# A nanobody against mango PHLOEM PROTEIN 2-LIKE A1-like

The target was the PHLOEM PROTEIN 2-LIKE A1-like protein of Mangifera indica, or possibly one domain of it.

Target sequence: MATAQVQLPHDLQAVLKGGDPQIHASFDCLNEQRKGRKVIRARELTIFQGDDPSCWKWIFMPDTNGARVEVAESLEIDVLDVCKKFPVQQLTPSKYHLVYFVLRMEDTAFGFEGHPVTFKLLVPGQKPIERKQDLSKLPRKTWAVVPVGTFYGDPGMAGELKISMSEHGAQSKGGLIVNKLVILPLEEE

Starting nanobody, numbered sequentially along the chain: QVQLQESGGGVVGPGGSLRLACAFSGRRFRDYIVAWFRQTPGEERDFVAAIFVILGATSYGDFVEGRFTITRDNAKNTVNLQMNFLKPEDTADYYCAAVNIFDLLSGKPYWGQGTQVTVSS

Structure prediction before any mutation:
């Protein structure tokens, strides 16, 4: 006796990516005016070899809200290493926070399939958050929100957040664009 | 472990309204995108609407044309779909799905069992 099985999409992100680029822009734009939101522009990130024009190109592009911003495009790199240390004193205390990158893949992007990028969020006194993401699955030619983690902003916390995305394998890769890193306080529930 | 249960389906005349609910059981409801899809026999699923629970950002399928509204209720861990001005073409099984925002690129969605919407005179 067999029960009929409903066939489900295997990858909700692919469905959203293929049919709805607006959700990423809506996500970032909706929170644009939220108090305590911290935007770290690409120029404020520590990008390994970021000043090497054979590795990275710095260009101006429309942000998710249409404003022209400077972003970093990888050309042909062996090592992806982007990080930011952020003083916890600048965070809104007693709130949960969401950390996310805004990234883009060009049609000509290469070298990311099968080589997951490691995203890390290190919060003083808390368990490290580490996630691997296959960036080859990002939608092409549109900004994508890539969440890293959430954490509680303990009022007694001291030191720095460390936020990073990295891939240290030997394969050449390129066509990833880094727009910004966002640290966003969340409303209490 | 996440479980989803749809409710609110039924039979309504053309131009009528229904409100679907997707009850989320599990930890960290706010960490999910919850989406509605619909399916008619012999066809692929159509995207209806999605919401990032954490911030309330929404998106809709083109066929919605402003007739449906997706909302969240954080107190009840529920995502609702208000469907107005229903047409016979909206007749379908409606499913909710959830995916963790930290697994967007690789995570498999959780799916509910579905709820039937029938628009007929």
């Amino acid at each position: 006796m067999a029960t009929a099985q409903v066939q489900l999409p295997h990858d909700l992100q692919a469905v959203l990516k293929g049919g709805d680029p607006q959700i990423h822009a809506s996500f970032d734009c909706l929170n644009e005016q939220r108090k305590g939101r911290k935007v770290i522009r690409a120029r404020e990130l520590t990008i390994f070899q970021g000043d090497d024009p054979s590795c990275w190109k710095w260009i101006f592009m429309p942000d998710t809200n249409g404003a022209r911003v400077e972003v970093a495009e990888s050309l042909e790199i062996d090592v992806l290493d982007v990080c930011k240390k952020f003083p916890v004193q600048q965070l809104t205390p007693s709130k949960y926070h969401l950390v996310y990158f805004v990234l883009r893949m060009e049609d000509t992007a290469f070298g990311f399939e099968g080589h997951p990028v490691t995203f890390k969020l290190l919060v003083p006194g808390q368990k490290p958050i580490e996630r691997k993401q296959d960036l080859s699955k990002l939608p092409r030619k549109t900004w994508a929100v890539v969440p890293v983690g959430t954490f509680y902003g303990d009022p007694g916390m001291a030191g720095e957040l460390k936020i990073s995305m990295s891939e240290h394998g030997a394969q050449s890769k390129g066509g990833l664009i880094v727009n910004k890193l966002v640290i966003l306080p969340l409303e209490e529930e | 472990q996440v479980q989803l249960q749809e409710s609110g389906g039924g039979v309504v005349g053309p131009g009528g309204s229904l409100r679907l609910a997707c009850a989320f059981s599990g930890r960290r409801f706010r960490d999910y995108i919850v989406a509605w899809f619909r399916q008619t026999p012999g066809e692929e699923r159509d995207f209806v609407a999605a919401i990032f629970v954490i911030l309330g950002a929404t998106s809709y399928g083109d066929f919605v044309e402003g007739r449906f509204t997706i909302t969240r209720d954080n107190a009840k861990n529920t995502v609702n779909l208000q469907m107005n001005f229903l047409k016979p073409e909206d007749t379908a099984d409606y499913y909710c799905a959830a995916v963790n925002i930290f697994d967007l690129l690789s995570g498999k969605p959780y799916w509910g069992q579905g709820t039937q919407v029938t628009v007929s005179s």

All structures and effects on binding described here were computed by a prediction model, and none was measured in the laboratory.

## CDR2 and F102 of CDR3

The change I54V, in CDR2 of the starting nanobody, was predicted to diminish binding. Isoleucine had packed against the target's F27, L98 and L186, whereas valine, one carbon smaller, reached only F27 and L186. Losing L98 probably left this hydrophobic patch less well filled. The starting design remained the incumbent, the best design so far and the parent of each new mutant.

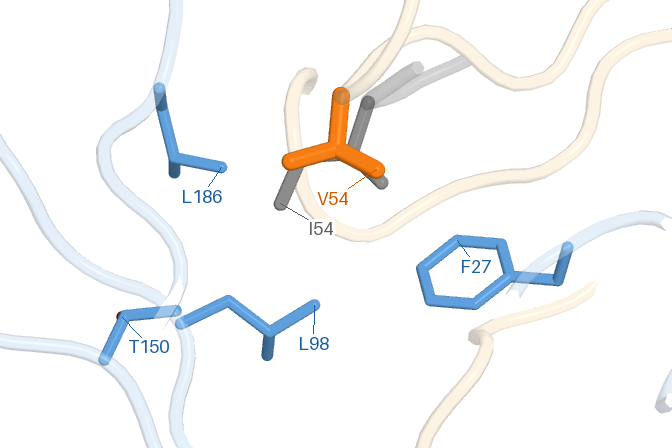
I54V beside target F27, L98, T150 and L186, with the old side chain in gray, the new one in orange and the target's residues in blue. Here and below, any dashes link polar atoms that lie close in one sampled model; the text goes by what most predictions agree on, which may be fewer bonds.

S59D, also in CDR2, diminished predicted binding and was set aside. The serine had hydrogen-bonded to target D20 and rested against target I23. The mutant could not be placed with confidence, so its contacts were unknown, but a carboxylate facing D20 would plausibly have replaced a hydrogen bond with repulsion.

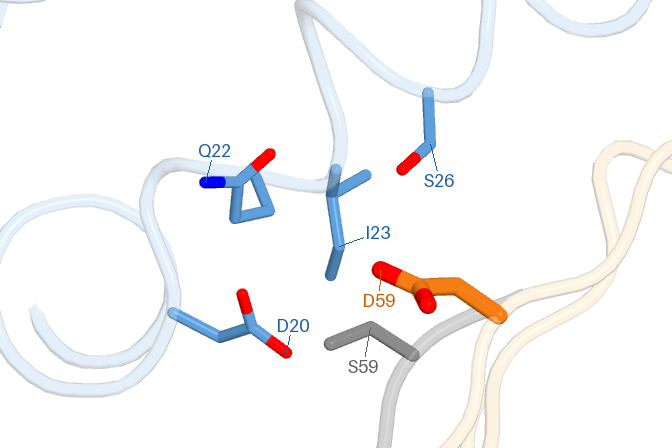
S59D with target D20, Q22, I23 and S26.

In CDR3, F102Y was predicted to diminish binding sharply. The phenylalanine had lain against the target's L98, R131 and the strand from P147 to T150, while its backbone hydrogen-bonded to target Q133. No reliable arrangement emerged for the mutant, which was discarded. Tyrosine adds only a hydroxyl, suggesting that this site had either no room for it or no partner to repay the cost of burying it.

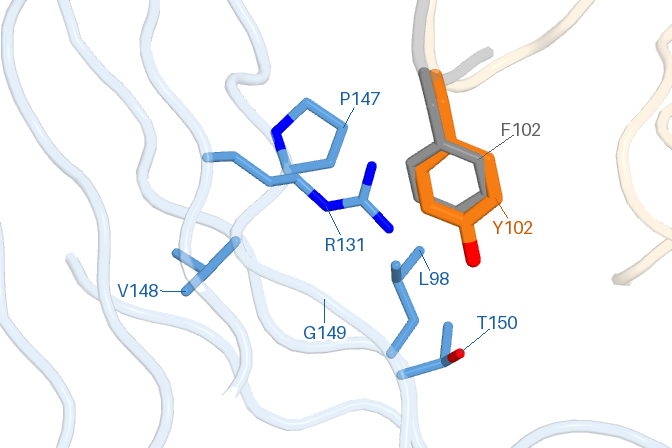
F102Y with target L98, R131, P147, V148, G149 and T150.

The CDR2 mutant L55K showed a large drop in predicted binding, and leucine was retained. It had been nestled against target F27, N31 and L184, and with lysine the model found no convincing way to dock the nanobody. A charged amine is costly to strip of water, which likely made it a poor substitute on this mostly nonpolar surface.

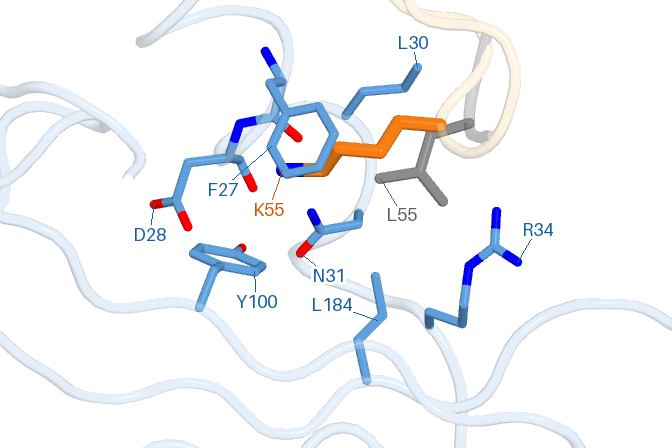
L55K, laid onto the earlier design's pose, with target F27, D28, L30, N31, R34, Y100 and L184.

I54M was predicted to boost binding, and the mutant became the incumbent. Methionine kept isoleucine's contacts with target L98 and L186 but traded F27 for T150. The nanobody also shifted on the target, and its V99 stopped packing against target L12. Taken with the valine result, this suggested that position 54 benefited from reach: a long, flexible hydrophobic chain could span L98 and T150, while a short one missed both.

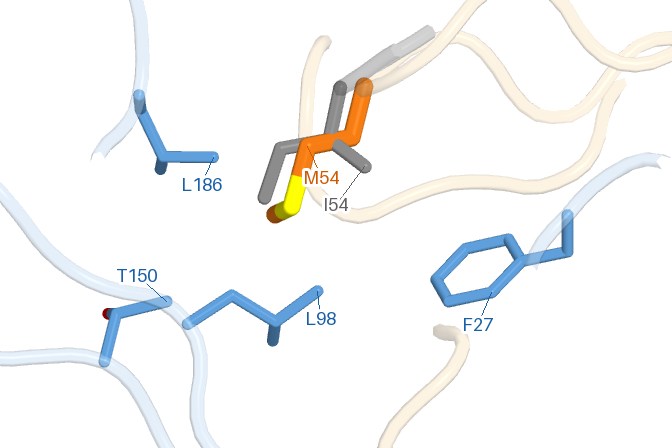
I54M with target F27, L98, T150 and L186.

## R28 of CDR1 and the CDR2 flank

R28K, in CDR1, left predicted binding essentially unchanged, so the incumbent stood. Arginine had formed a hydrogen bond to target T150, and lysine kept the positive charge but made no lasting contact. That bond apparently contributed little, as is common when water can readily replace a polar partner.

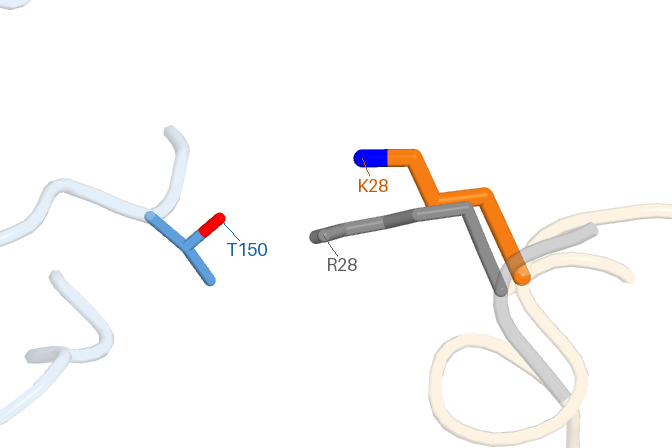
R28K with target T150.

With S59Y in CDR2, binding was predicted to diminish, and the change was dropped. In the incumbent, serine only grazed target I23. Tyrosine instead packed against target V6, L8 and L30, with the nanobody in a different position. In the framework, F37 exchanged target L12 for K17, F47 picked up L12, and the backbone of R45 hydrogen-bonded to target K17. Meanwhile the nanobody's F102 lost its contact with target V148 and its backbone bond to target Q133. The bulky ring may have won its own contacts at the expense of the fit elsewhere.

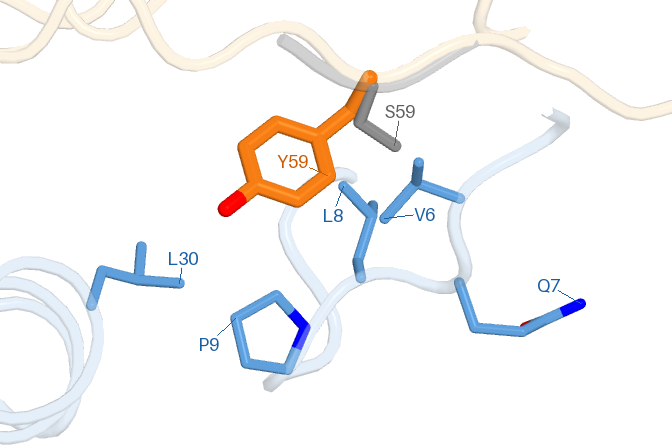
S59Y, with the old binder laid onto the new pose, beside target V6, Q7, L8, P9 and L30.

Nearby, G56F was predicted to diminish binding and was not kept. Neither glycine nor phenylalanine touched the target consistently, although the pose moved, so the contacts did not explain the loss. Glycine can adopt backbone angles that other residues find difficult, and CDR2 may have needed that freedom.

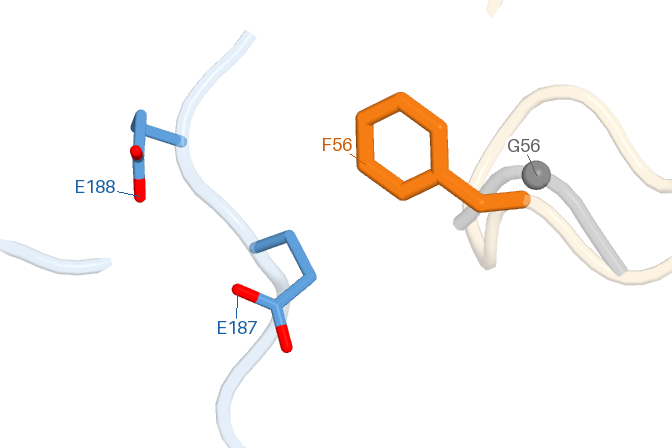
G56F, with the old binder laid onto the new pose, beside target E187 and E188.

The CDR2 change A57S boosted predicted binding, giving a new incumbent that carried both M54 and S57. Alanine had brushed target F27 and L30. After a shift in the pose, serine made similarly light contact with target S26, F27 and N31. A small hydroxyl might suit this partly polar stretch of helix, but no hydrogen bond was seen, and such faint contacts left the gain largely unexplained.

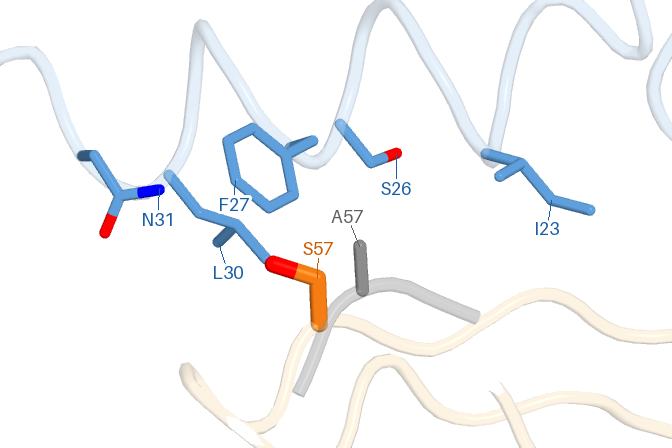
A57S with target I23, S26, F27, L30 and N31.

## Along the CDR3 loop

V99T was predicted to diminish binding, so valine stayed. It had lightly touched target L16, whereas threonine had no persistent contact. The pose shifted, bringing the nanobody's L105 against target Q133. Because threonine has nearly the shape of valine, with a hydroxyl in place of a methyl, the result pointed to a preference for nonpolar character here, possibly to support the loop itself.

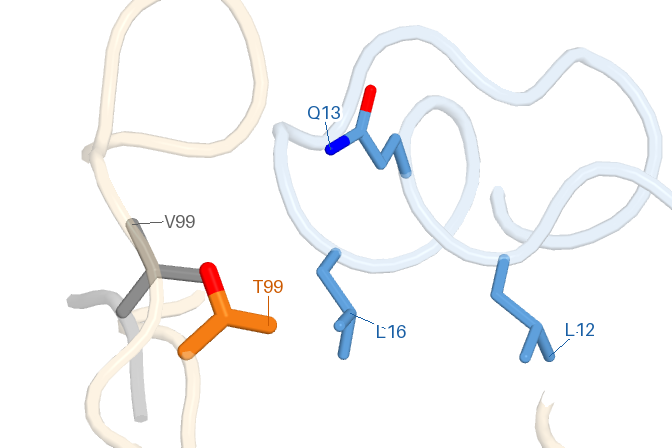
V99T with target L12, Q13 and L16.

F102Y, now made in the incumbent carrying M54 and S57, was predicted to diminish binding greatly and was rejected. Phenylalanine had still been packed against target L98, R131 and P147 through G149, with its backbone bond to target Q133. Once more the tyrosine mutant had no trustworthy placement. The same result in two backgrounds strengthened the inference that this site did not accommodate the hydroxyl.

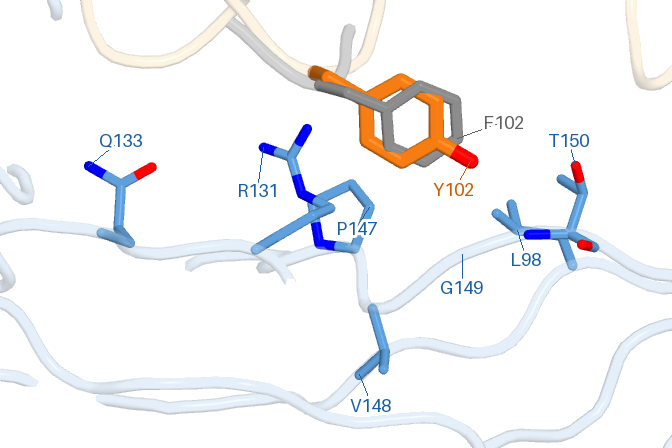
F102Y with target L98, R131, Q133, P147, V148, G149 and T150.

Predicted binding was about the same with G107P, which was not carried forward. Glycine had made no stable contact, and proline packed against target V15. However, the nanobody moved, and its I101 lost contact with target P147. One hydrophobic contact may simply have offset the other.

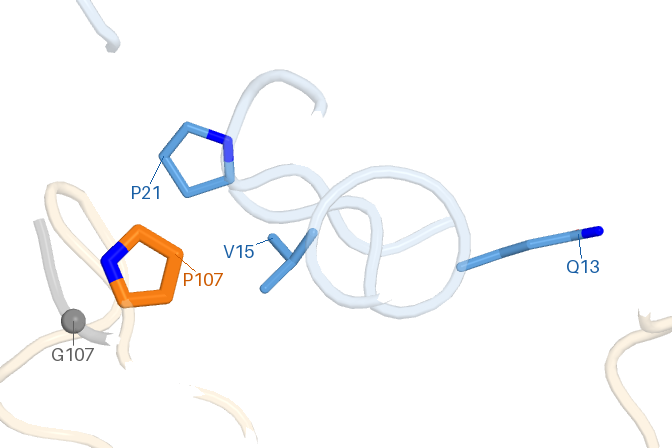
G107P with target Q13, V15 and P21.

L105P was predicted to diminish binding substantially, leaving the incumbent in place. Leucine had packed against target L135, K137 and L138. Proline held on to L138 alone and added target Q133, in an altered pose where the backbone of the nanobody's L104 also hydrogen-bonded to Q133. Proline's compact ring has little reach and restricts the backbone, so it probably covered less of this surface and may have distorted the loop.

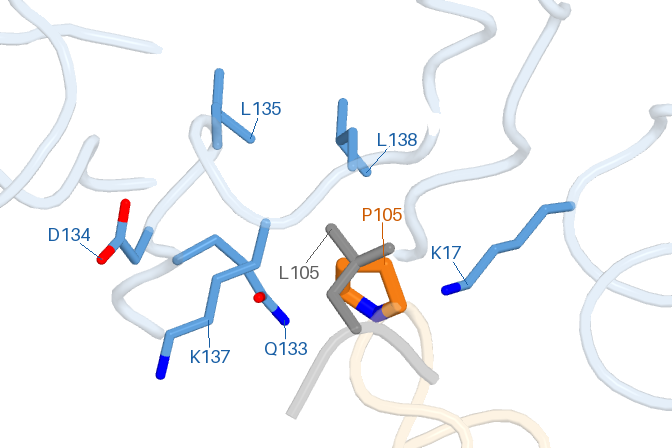
L105P with target K17, Q133, D134, L135, K137 and L138.

## R30 of CDR1 and position 105 of CDR3

For R30E in CDR1, the model predicted greatly diminished binding, and arginine was kept. It had only skimmed target Y96, T150 and L186, yet the mutant could not be docked with any certainty. Such light packing hardly accounted for so large a loss. Charge was a likelier cause, since the target's acidic tail, including E189, lay nearby and could have repelled a glutamate.

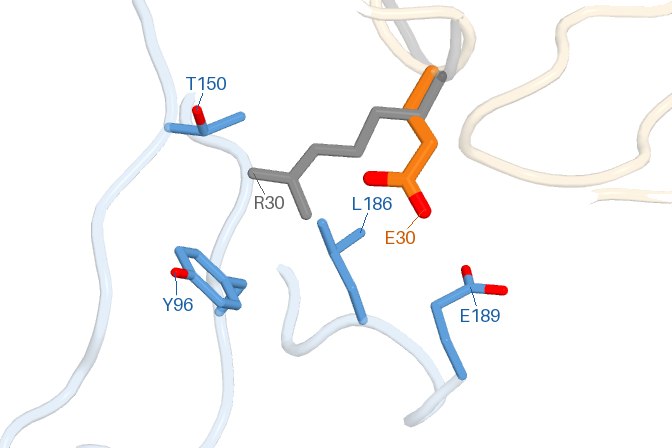
R30E, laid onto the earlier design's pose, with target Y96, T150, L186 and E189.

L105Y, in CDR3, was predicted to boost binding and took over as the incumbent. Tyrosine kept leucine's contacts with target K137 and L138, gave up L135, and added K17, H24, Q133, P139 and V145. It also hydrogen-bonded to the backbone of target V145, although the nanobody's F102 lost its backbone bond to target Q133. Unlike proline, the large ring seemed able to fill the space between several target segments. Here tyrosine also found a hydrogen-bond partner, which may be what it lacked at position 102.

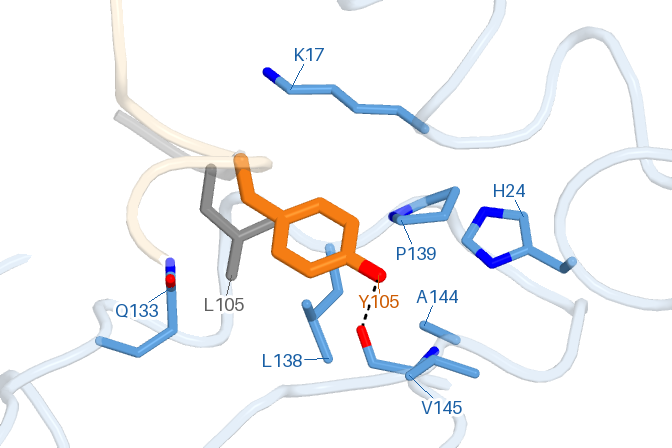
L105Y with target K17, H24, Q133, L138, P139, A144 and V145.

## The assembled interface

The best design overall combined I54M, A57S and L105Y. It was predicted to bind far better than the starting nanobody, with moderate confidence in the modelled interface.

Final sequence: QVQLQESGGGVVGPGGSLRLACAFSGRRFRDYIVAWFRQTPGEERDFVAAIFVMLGSTSYGDFVEGRFTITRDNAKNTVNLQMNFLKPEDTADYYCAAVNIFDLYSGKPYWGQGTQVTVSS

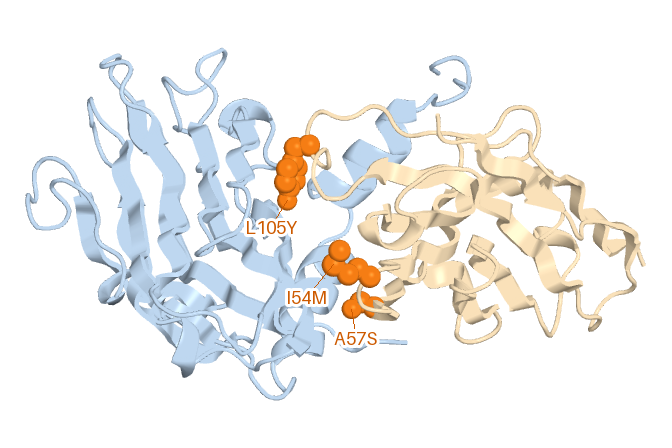
The whole final complex, with the target in pale blue, the binder in pale orange and the side chains that differ from the start as orange spheres.

On this target, the predictions favored hydrophobic side chains matched closely to their sites. In CDR3, they favored phenylalanine at 102, against target L98, R131 and P147 to G149, and a large aromatic at 105 able to hydrogen-bond to the backbone of target V145. Valine was preferred at 99, by target L12. In CDR2, they favored a long, flexible methionine at 54, across target L98, T150 and L186, and leucine at 55, against target F27 and L184. Small residues did best along the flank, with glycine at 56 and serine at 57 and 59.

The framework also carried part of the final modelled interface, though none of its positions was varied. Its F37, F47 and W111 covered hydrophobic residues near the target's N-terminus, while its R45 and R72 formed salt bridges with target D11 and E189, respectively.

The predictions argued against a hydroxyl at binder positions 99 and 102, a shorter chain at 54, lysine at 55, bulky rings at 56 and 59, and proline at 105. They also disfavored negative charge at 30 and 59, both close to acidic residues of the target.